# A minibinder against an actinomycete antibiotic biosynthesis monooxygenase

The binder covers a surface of the antibiotic biosynthesis monooxygenase from Actinomycetes where strands meet helices. The strands offer leucine, methionine and several small residues, while the helices are rich in charged and polar side chains.

Target sequence: MGHPQPFRIMLTMHIHPGREQEFEQTWLRIGDGVTSHPANLGQWLIRSEDEASTYFIISDWVDEAQFRAFEQSPGHLEHRKILHPLRASGSMVTGTVLTHLVGAASA

Starting sequence of the 66-residue binder: MITVKDVEREVRNASYAIETEEEFKQLGKELYEKYKGTPELFEAAMKTYRERYEQAKEFYKNGKEQ

Predicted structure:
């Protein structure tokens, strides 16, 4: 709202079958370290309803430069180490949020 | 038009989920083939690739030994 066009990270994570609950709990616990960063605008954990053991993560940042600095930080590398045993594979796609149209259900 | 920043982003995004040194080698090979004809972009790709490899070394060592 007060930030022009956030930089959005869109992750897909395929979790080892049987470790989904552990992943969800772990992600939530370490998430405070991300959302406390002054450039983080928020993030979501999304469970796929179409593919088993699959999650999407949306993480919004004020700009790419600040995200990339966080990405290279010791804290973020520690987060990856914690999640690594749970994740079978994943991917990252990024973009700029150009427009947000507020739906009637949110008003 | 592809810029140095675009190439850096491509490499950082592509390397995010790489779990093994073999996967990193494959990424390096693909980047070489893609950018070998464009010196400035090639330099940016290889520099960023090496940076990501250094950051990810802990995962490769632990994963291999377990």
């Amino acid at each position: 709202m007060g930030h022009p066009q956030p930089f959005r990270i869109m992750l897909t994570m395929h979790i080892h079958p049987g470790r989904e609950q552990e992943f969800e709990q772990t992600w939530l616990r370490i998430g405070d370290g991300v959302t406390s960063h002054p450039a983080n605008l928020g993030q979501w954990l999304i469970r796929s309803e179409d593919e088993a053991s699959t999650y999407f993560i949306i993480s919004d940042w004020v700009d790419e430069a600040q995200f990339r600095a966080f990405e290279q930080s010791p804290g973020h590398l520690e987060h990856r180490k914690i999640l690594h045993p749970l994740r079978a594979s994943g991917s990252m796609v990024t973009g700029t949020v150009l427009t947000h149209l507020v739906g009637a259900a949110s008003a | 038009m592809i810029t140095v920043k675009d190439v850096e982003r491509e490499v950082r995004n592509a390397s995010y989920a790489i779990e093994t040194e073999e996967e990193f080698k494959q990424l390096g090979k693909e980047l070489y083939e893609k950018y070998k004809g464009t010196p400035e972009l090639f330099e940016a790709a290889m520099k960023t690739y090496r940076e990501r490899y250094e950051q990810a070394k802990e995962f490769y060592k632990n994963g291999k030994e377990q």

Nothing here is measured; every structure and every effect on binding is a prediction.

On the binder's first helix, Arg9 forms a salt bridge with target Glu64, Asn13 hydrogen-bonds to target Arg68 and Thr94, and Tyr16 rests on target Leu11, Ser91 and Met92. Further along, binder Glu19, Arg52 and Glu58 pair with target Arg87, Glu71 and Lys81, respectively, and binder Phe59 lies against target Arg80, Lys81 and His84. Each mutant is made from and compared with the parent sequence, meaning the best design so far. All changes are in the binder.

## Arg9Glu and Tyr16Ala

If we introduce Arg9Glu and Tyr16Ala, predicted binding is far looser. The mutant has no reliable placement on the target, so only the old contacts offer clues. Glutamate would face target Glu64 with a like charge, and alanine is too small to replace the ring on target Leu11 and Met92. Either could be responsible, and neither is kept.

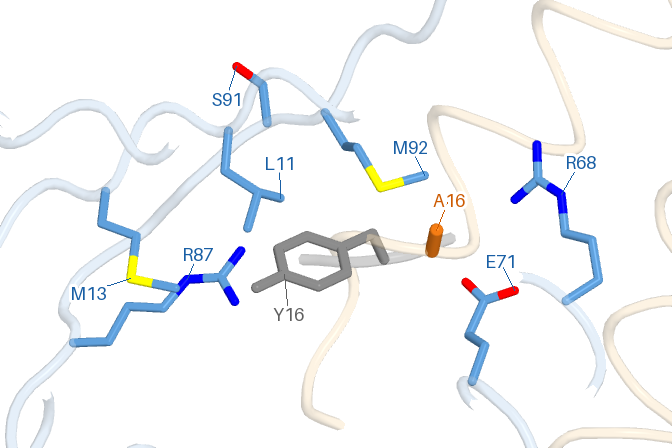
Tyr16Ala, with the old side chain gray, the new one orange, and target residues including Leu11, Ser91 and Met92 blue. Throughout, dashed lines are the polar contacts of just the one model drawn; a bond that most other predictions lack is treated as absent in the text.

## Asn13Asp and Tyr16Arg

Asn13Asp with Tyr16Arg greatly weakens predicted binding, and the parent sequence stays. No dependable complex emerges. Aspartate lacks the amide hydrogens that binder Asn13 may use to bond with target Thr94, while arginine would bring positive charge to a partly nonpolar patch near target Arg80.

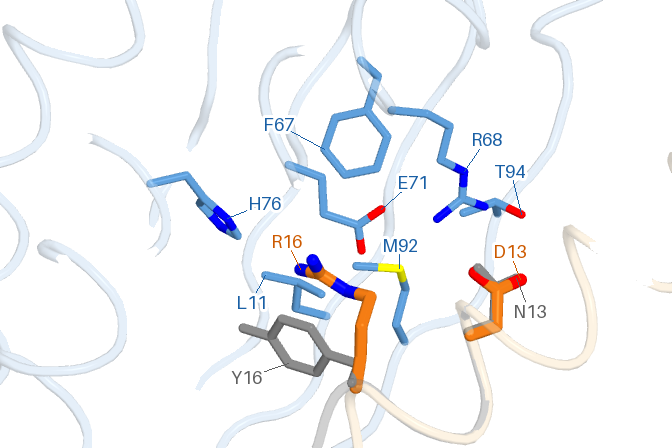
Tyr16Arg and Asn13Asp laid onto the earlier pose, with target Leu11, Arg68, Met92 and Thr94.

## Ala17Ser and Tyr60Leu

For the Ala17Ser and Tyr60Leu mutant, predicted affinity rises, and it becomes the parent sequence. At the end of the binder's first helix, serine replaces simple contact with target Gly90 by a hydrogen bond to its backbone. Binder Tyr16 trades its backbone hydrogen bond to target Arg80 for packing, and now also touches and bonds to target Arg87. Binder loop position 60 has no consistent contact before or after, though its contribution cannot be excluded.

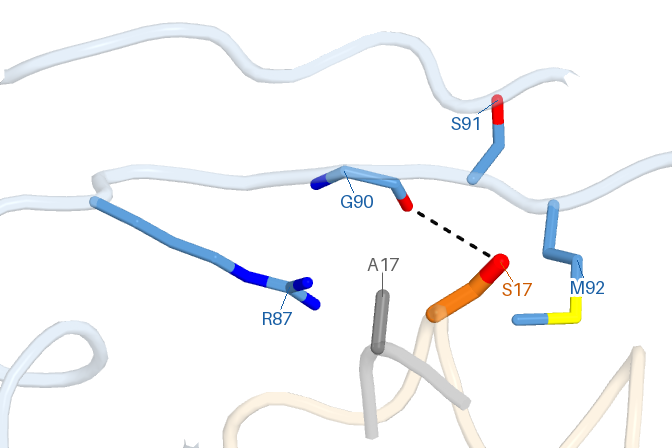
Ala17Ser beside target Arg87, Gly90, Ser91 and Met92.

## Arg9Asn and Arg12Glu

In terms of predicted binding, Arg9Asn with Arg12Glu is a large step backward, and both are dropped. The binder's position becomes uncertain. The two first-helix arginines supply the salt bridge to target Glu64 and packing against target Arg68 and Gln72, and shorter side chains may fail to replace these.

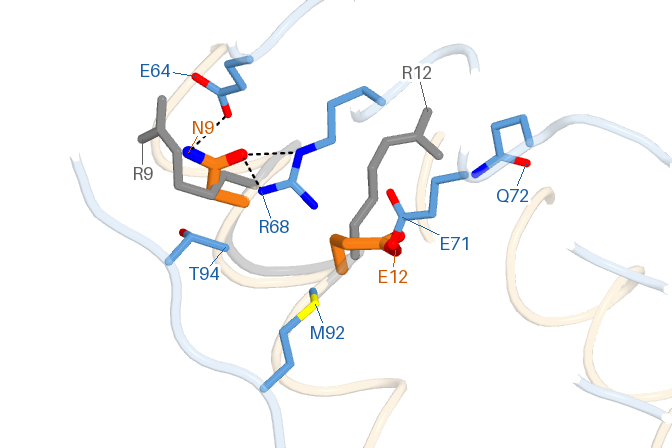
Arg9Asn and Arg12Glu near target Glu64, Arg68 and Gln72.

## Tyr16Gln and Lys61Arg

When it comes to Tyr16Gln and Lys61Arg, modelled binding gets worse, so the parent sequence stands. Glutamine still touches target Arg80 and Met92 but gives up the ring's packing against target Leu11, Arg87, Gly90 and Ser91. In the binder's last loop, Arg61 only grazes the surface, whereas lysine bonds to the backbone of target Arg87. Both losses may matter.

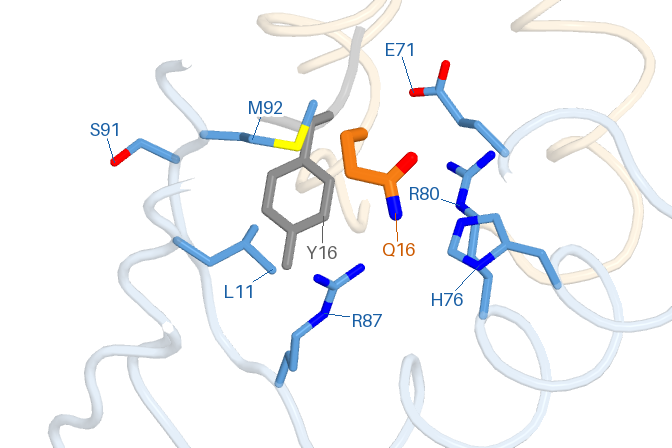
Tyr16Gln among target Leu11, Arg80, Arg87 and Met92.

## Ser17Gly, Glu19Tyr and Arg52Tyr

The takeaway for Ser17Gly, Glu19Tyr and Arg52Tyr is that predicted binding deteriorates, and none is retained. Glycine loses the hydrogen bond to target Gly90. The tyrosines, in a loop and the third helix, add packing and hydrogen bonds but remove the salt bridges to target Arg87 and Glu71. The extra surface apparently does not compensate.

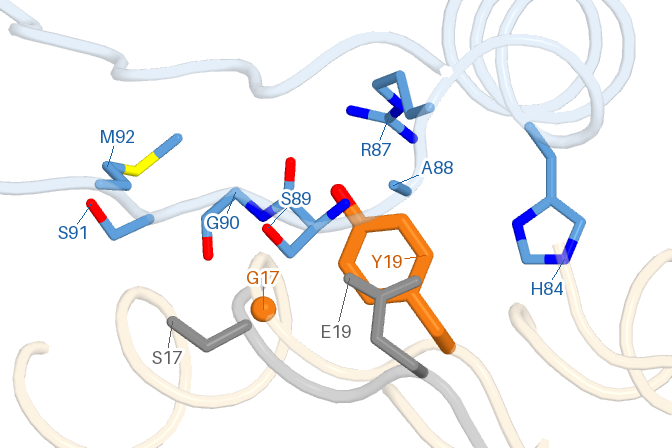
Glu19Tyr and Ser17Gly with target His84, Arg87, Ser89 and Gly90.

## Tyr16Asp and Ser17Asp

Introducing Tyr16Asp and Ser17Asp gives much looser predicted binding, and the pair is discarded. No well-defined complex results. The ring that spans target Leu11, Arg87 and Met92 is gone, and burying adjacent carboxylates against the target's strands probably carries a high cost in lost hydration.

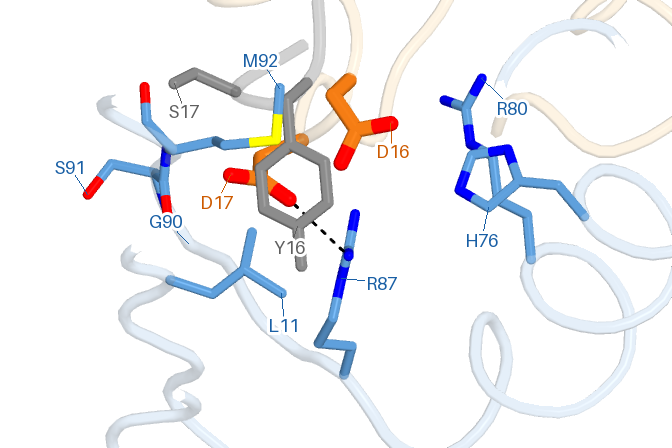
Tyr16Asp and Ser17Asp with target Leu11, Arg87, Gly90 and Met92.

## Tyr32Lys, Tyr49Trp and Arg52Gln

Together, Tyr32Lys, Tyr49Trp and Arg52Gln strengthen predicted binding, and all enter the parent sequence. Binder Gln52 merely brushes target Gln72. It gives up the salt bridge to target Glu71 but also removes a positive charge near target Arg80, possibly a favorable exchange. Binder positions 32 and 49, in the second and third helices, make no lasting target contact and might act through the fold.

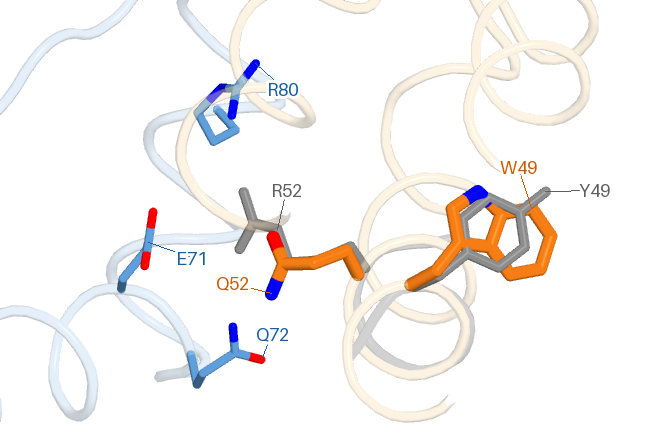
Arg52Gln and Tyr49Trp with target Glu71, Gln72 and Arg80.

## Arg9Lys and Arg12Lys

For the Arg9Lys and Arg12Lys mutant, computed affinity falls sharply, and the arginines remain. The binder cannot be placed with confidence even though its charge is preserved. This suggests that arginine's reach or flat guanidinium group matters at target Glu64, target Arg68 or both.

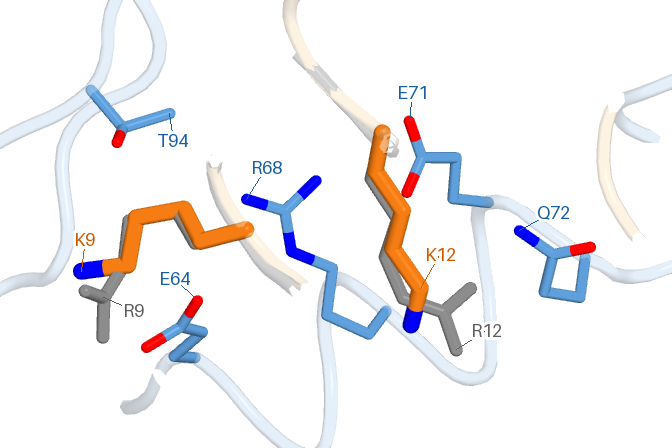
Arg9Lys and Arg12Lys near target Glu64, Arg68 and Glu71.

## Ser17Thr, Glu19Asp and Lys64Thr

In predicted binding, Ser17Thr, Glu19Asp and Lys64Thr are a step backward and are not carried on. Binder Thr17 keeps the bond to target Gly90, binder Asp19 keeps the bridge to target Arg87, and binder position 64 stays peripheral. However, the shorter acid loses target Ser89 and Gly90, and binder Tyr16 leaves target Arg87 for Glu71 and His76. That rearrangement may explain the decline.

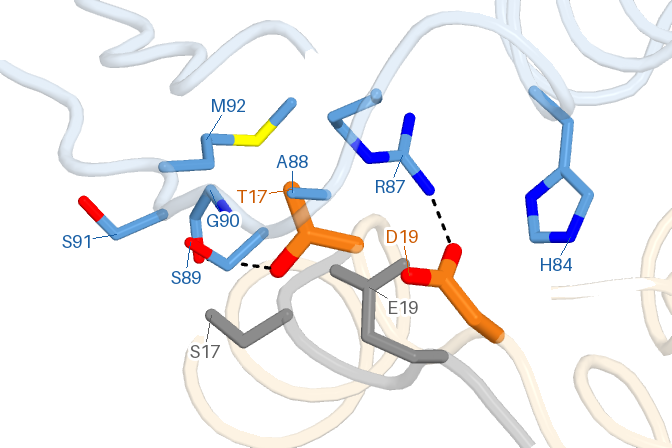
Glu19Asp and Ser17Thr with target His84, Arg87, Gly90 and Ser91.

## Ser17Ala and Leu27Phe

With Ser17Ala and Leu27Phe, modelled binding gets better, and both join the parent sequence. The restored alanine loses the hydrogen bond to target Gly90 and only skims the surface, so that bond appears dispensable. Position 27, in the binder's second helix, has no persistent target contact with either side chain. The contacts do not explain this gain.

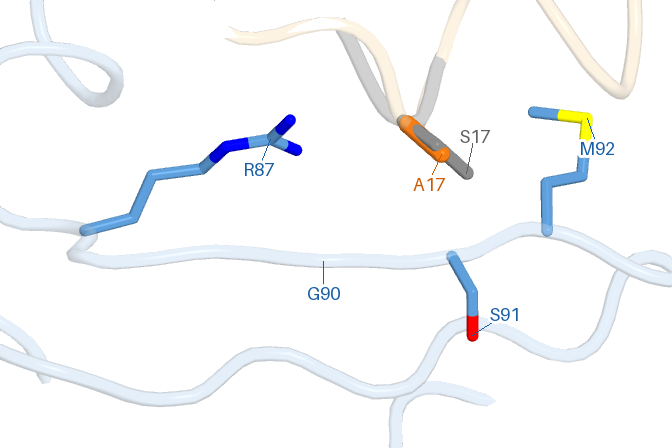
Ser17Ala beside target Arg87, Gly90, Ser91 and Met92.

## Arg9Tyr and Tyr16Asp

The result for Arg9Tyr and Tyr16Asp is that predicted binding deteriorates severely, leaving the parent sequence in place. There is no trustworthy bound arrangement. Tyrosine cannot form the salt bridge with target Glu64, and aspartate offers little to target Leu11 and Met92, so both sites probably suffer.

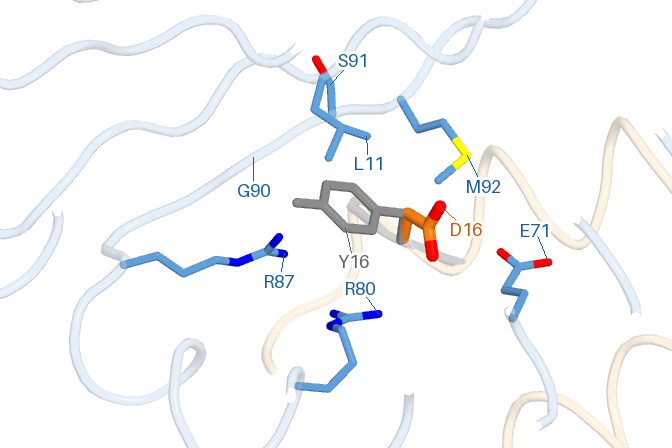
Tyr16Asp laid onto the earlier pose, with target Leu11, Arg80, Arg87 and Met92.

## Gln55Leu and Phe59Asn

If we introduce Gln55Leu and Phe59Asn, much looser binding is expected, and neither is adopted. Leucine, in the third helix, adds contact with target Leu77 but loses a hydrogen bond to the backbone of target Glu71. In the following loop, asparagine retains target His84 but loses Arg80 and Lys81, whose long hydrocarbon stems plausibly suit a phenyl ring better than a small amide.

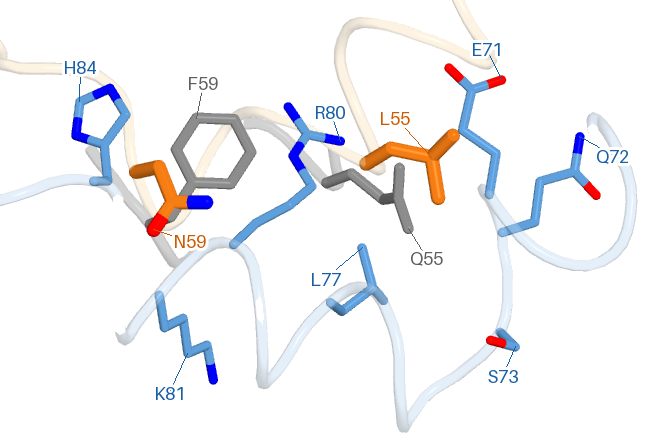
Gln55Leu and Phe59Asn with target Gln72, Leu77, Arg80, Lys81 and His84.

## Glu19Tyr and Gln55His

Glu19Tyr with Gln55His greatly weakens computed binding and is set aside. Tyrosine lies against target His84 and Arg87 but cannot pair with the arginine's charge. Histidine bonds to target Gln72 instead of the Glu71 backbone, and binder Tyr16 loses its backbone bond to target Arg87. As in the earlier Glu19Tyr mutant, the missing salt bridge is a plausible contributor.

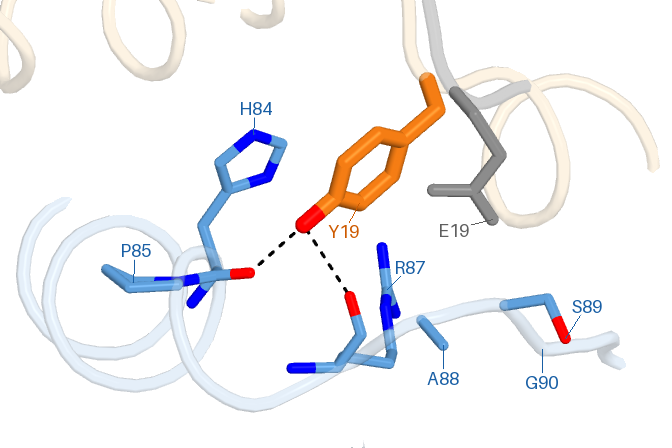
Glu19Tyr beside target His84, Arg87, Ser89 and Gly90.

## Glu21Leu and Asn62Glu

For the Glu21Leu and Asn62Glu mutant, predicted affinity rises, and both changes pass into the parent sequence. Neither binder Leu21, in the second helix, nor binder Glu62, in the last loop, holds a steady contact, and the old asparagine only grazes target Lys81. Binder Glu19 even loses its bond to target Gly90, so the contacts leave the improvement unexplained.

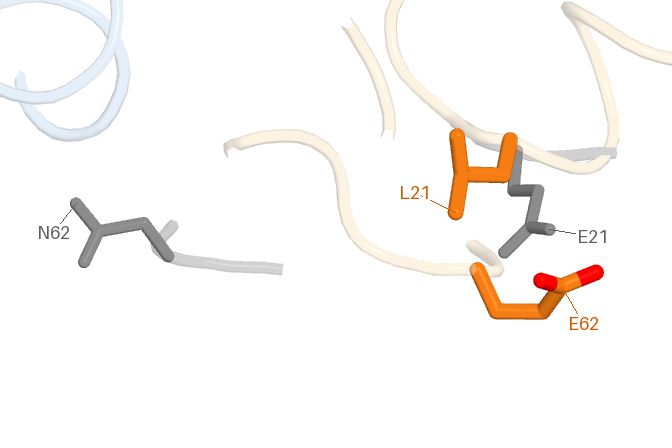
Asn62Glu and Glu21Leu, with the old binder laid onto the new pose and no target residue near enough to draw.

## Tyr16Arg and Leu60Tyr

In terms of modelled binding, Tyr16Arg with Leu60Tyr is a large step backward and is rejected. Arginine gains a salt bridge to target Glu71 but sits near the like charge of target Arg80 and loses target Leu11, Gly90 and Ser91. Binder Tyr60 scarcely meets target His84, against which leucine packs. The new ion pair seems a poor substitute for the lost packing.

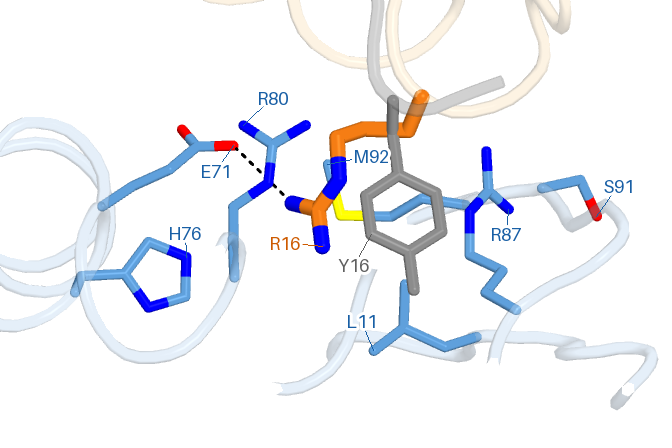
Tyr16Arg among target Leu11, Glu71, Arg80 and Met92.

## Arg12Lys and Glu22Lys

When it comes to Arg12Lys and Glu22Lys, predicted binding gets far worse, and neither is kept. Binder Lys12 pairs with target Glu71 instead of resting on target Arg68 and Gln72, while binder Asn13 loses target Met92 and Thr94. This disturbance may be the cause, although the charge reversal in the second helix could contribute without direct contact.

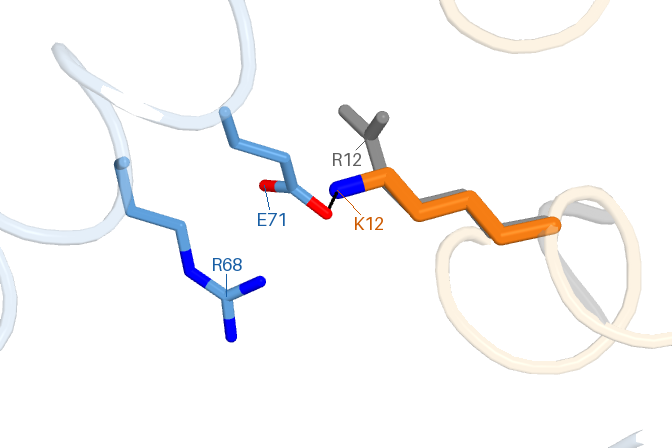
Arg12Lys near target Arg68 and Glu71, with the old binder laid onto the new pose.

## Arg12Glu and Gln52Tyr

The takeaway for Arg12Glu and Gln52Tyr is that predicted binding holds about steady, so the parent sequence is unchanged. Glutamate keeps the packing against target Arg68 and adds a salt bridge to it, but approaches the like charge of target Glu64. Tyrosine swaps a hydrogen bond to target Gln72 for one to Glu71 and lies against both. This tolerance hints that Arg9Asn drives the earlier loss involving Arg12Glu, though the backgrounds differ.

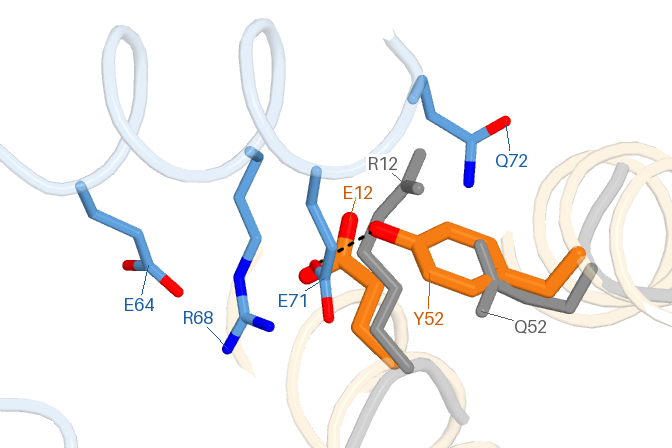
Arg12Glu and Gln52Tyr with target Glu64, Arg68, Glu71 and Gln72.

## Arg9Gln and Tyr16Trp

Introducing Arg9Gln and Tyr16Trp gives far looser predicted binding, and both are dropped. Glutamine reaches target Glu64 with a hydrogen bond in place of the salt bridge. Tryptophan covers the tyrosine's patch and extends to target Met13, but lacks the side-chain hydrogen bond to target Arg87. Either polar loss may outweigh the larger ring.

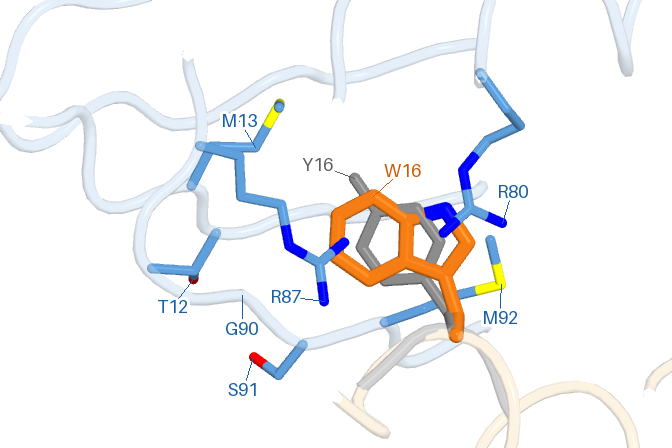
Tyr16Trp among target Met13, Arg80, Arg87 and Met92.

## The final design and what the target favors

The best design is the parent sequence established by Glu21Leu and Asn62Glu. It also carries Leu27Phe, Tyr32Lys, Tyr49Trp, Arg52Gln and Tyr60Leu, with position 17 back at alanine. Its predicted binding is far better than that of the start, and its interface is modelled with confidence.

Final sequence: MITVKDVEREVRNASYAIETLEEFKQFGKELKEKYKGTPELFEAAMKTWREQYEQAKEFLKEGKEQ

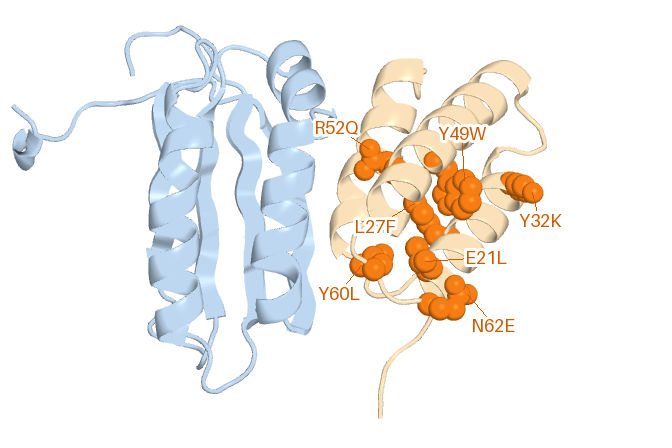
The final complex, with the target pale blue, the binder pale orange and side chains that differ from the start as orange spheres.

Because every mutant combines changes, preferences at single positions are inferences. The predictions favor a first helix with Tyr16, whose ring covers target Leu11 and Met92 while its hydroxyl bonds to target Arg87. They also favor Arg9 opposite target Glu64 and Asn13 beside target Arg68 and Thr94. Binder position 12 appears to need packing against target Arg68, supplied by arginine or, alongside binder Tyr52, by glutamate. A small residue suits binder position 17.

Elsewhere, the favored binder pairs Glu19 with target Arg87, lays Phe59 across target Leu77, Arg80, Lys81 and His84, and sets Leu60 against that histidine. Its neutral Gln52 and Gln55 meet target Gln72, and its Glu58, never varied, pairs with target Lys81. Positions outside the interface deserve attention, since every improved mutant changes at least one. The predictions argue against replacing binder Arg9, Tyr16, Glu19 or Phe59, and against assuming that lysine can stand in for arginine or aspartate for glutamate.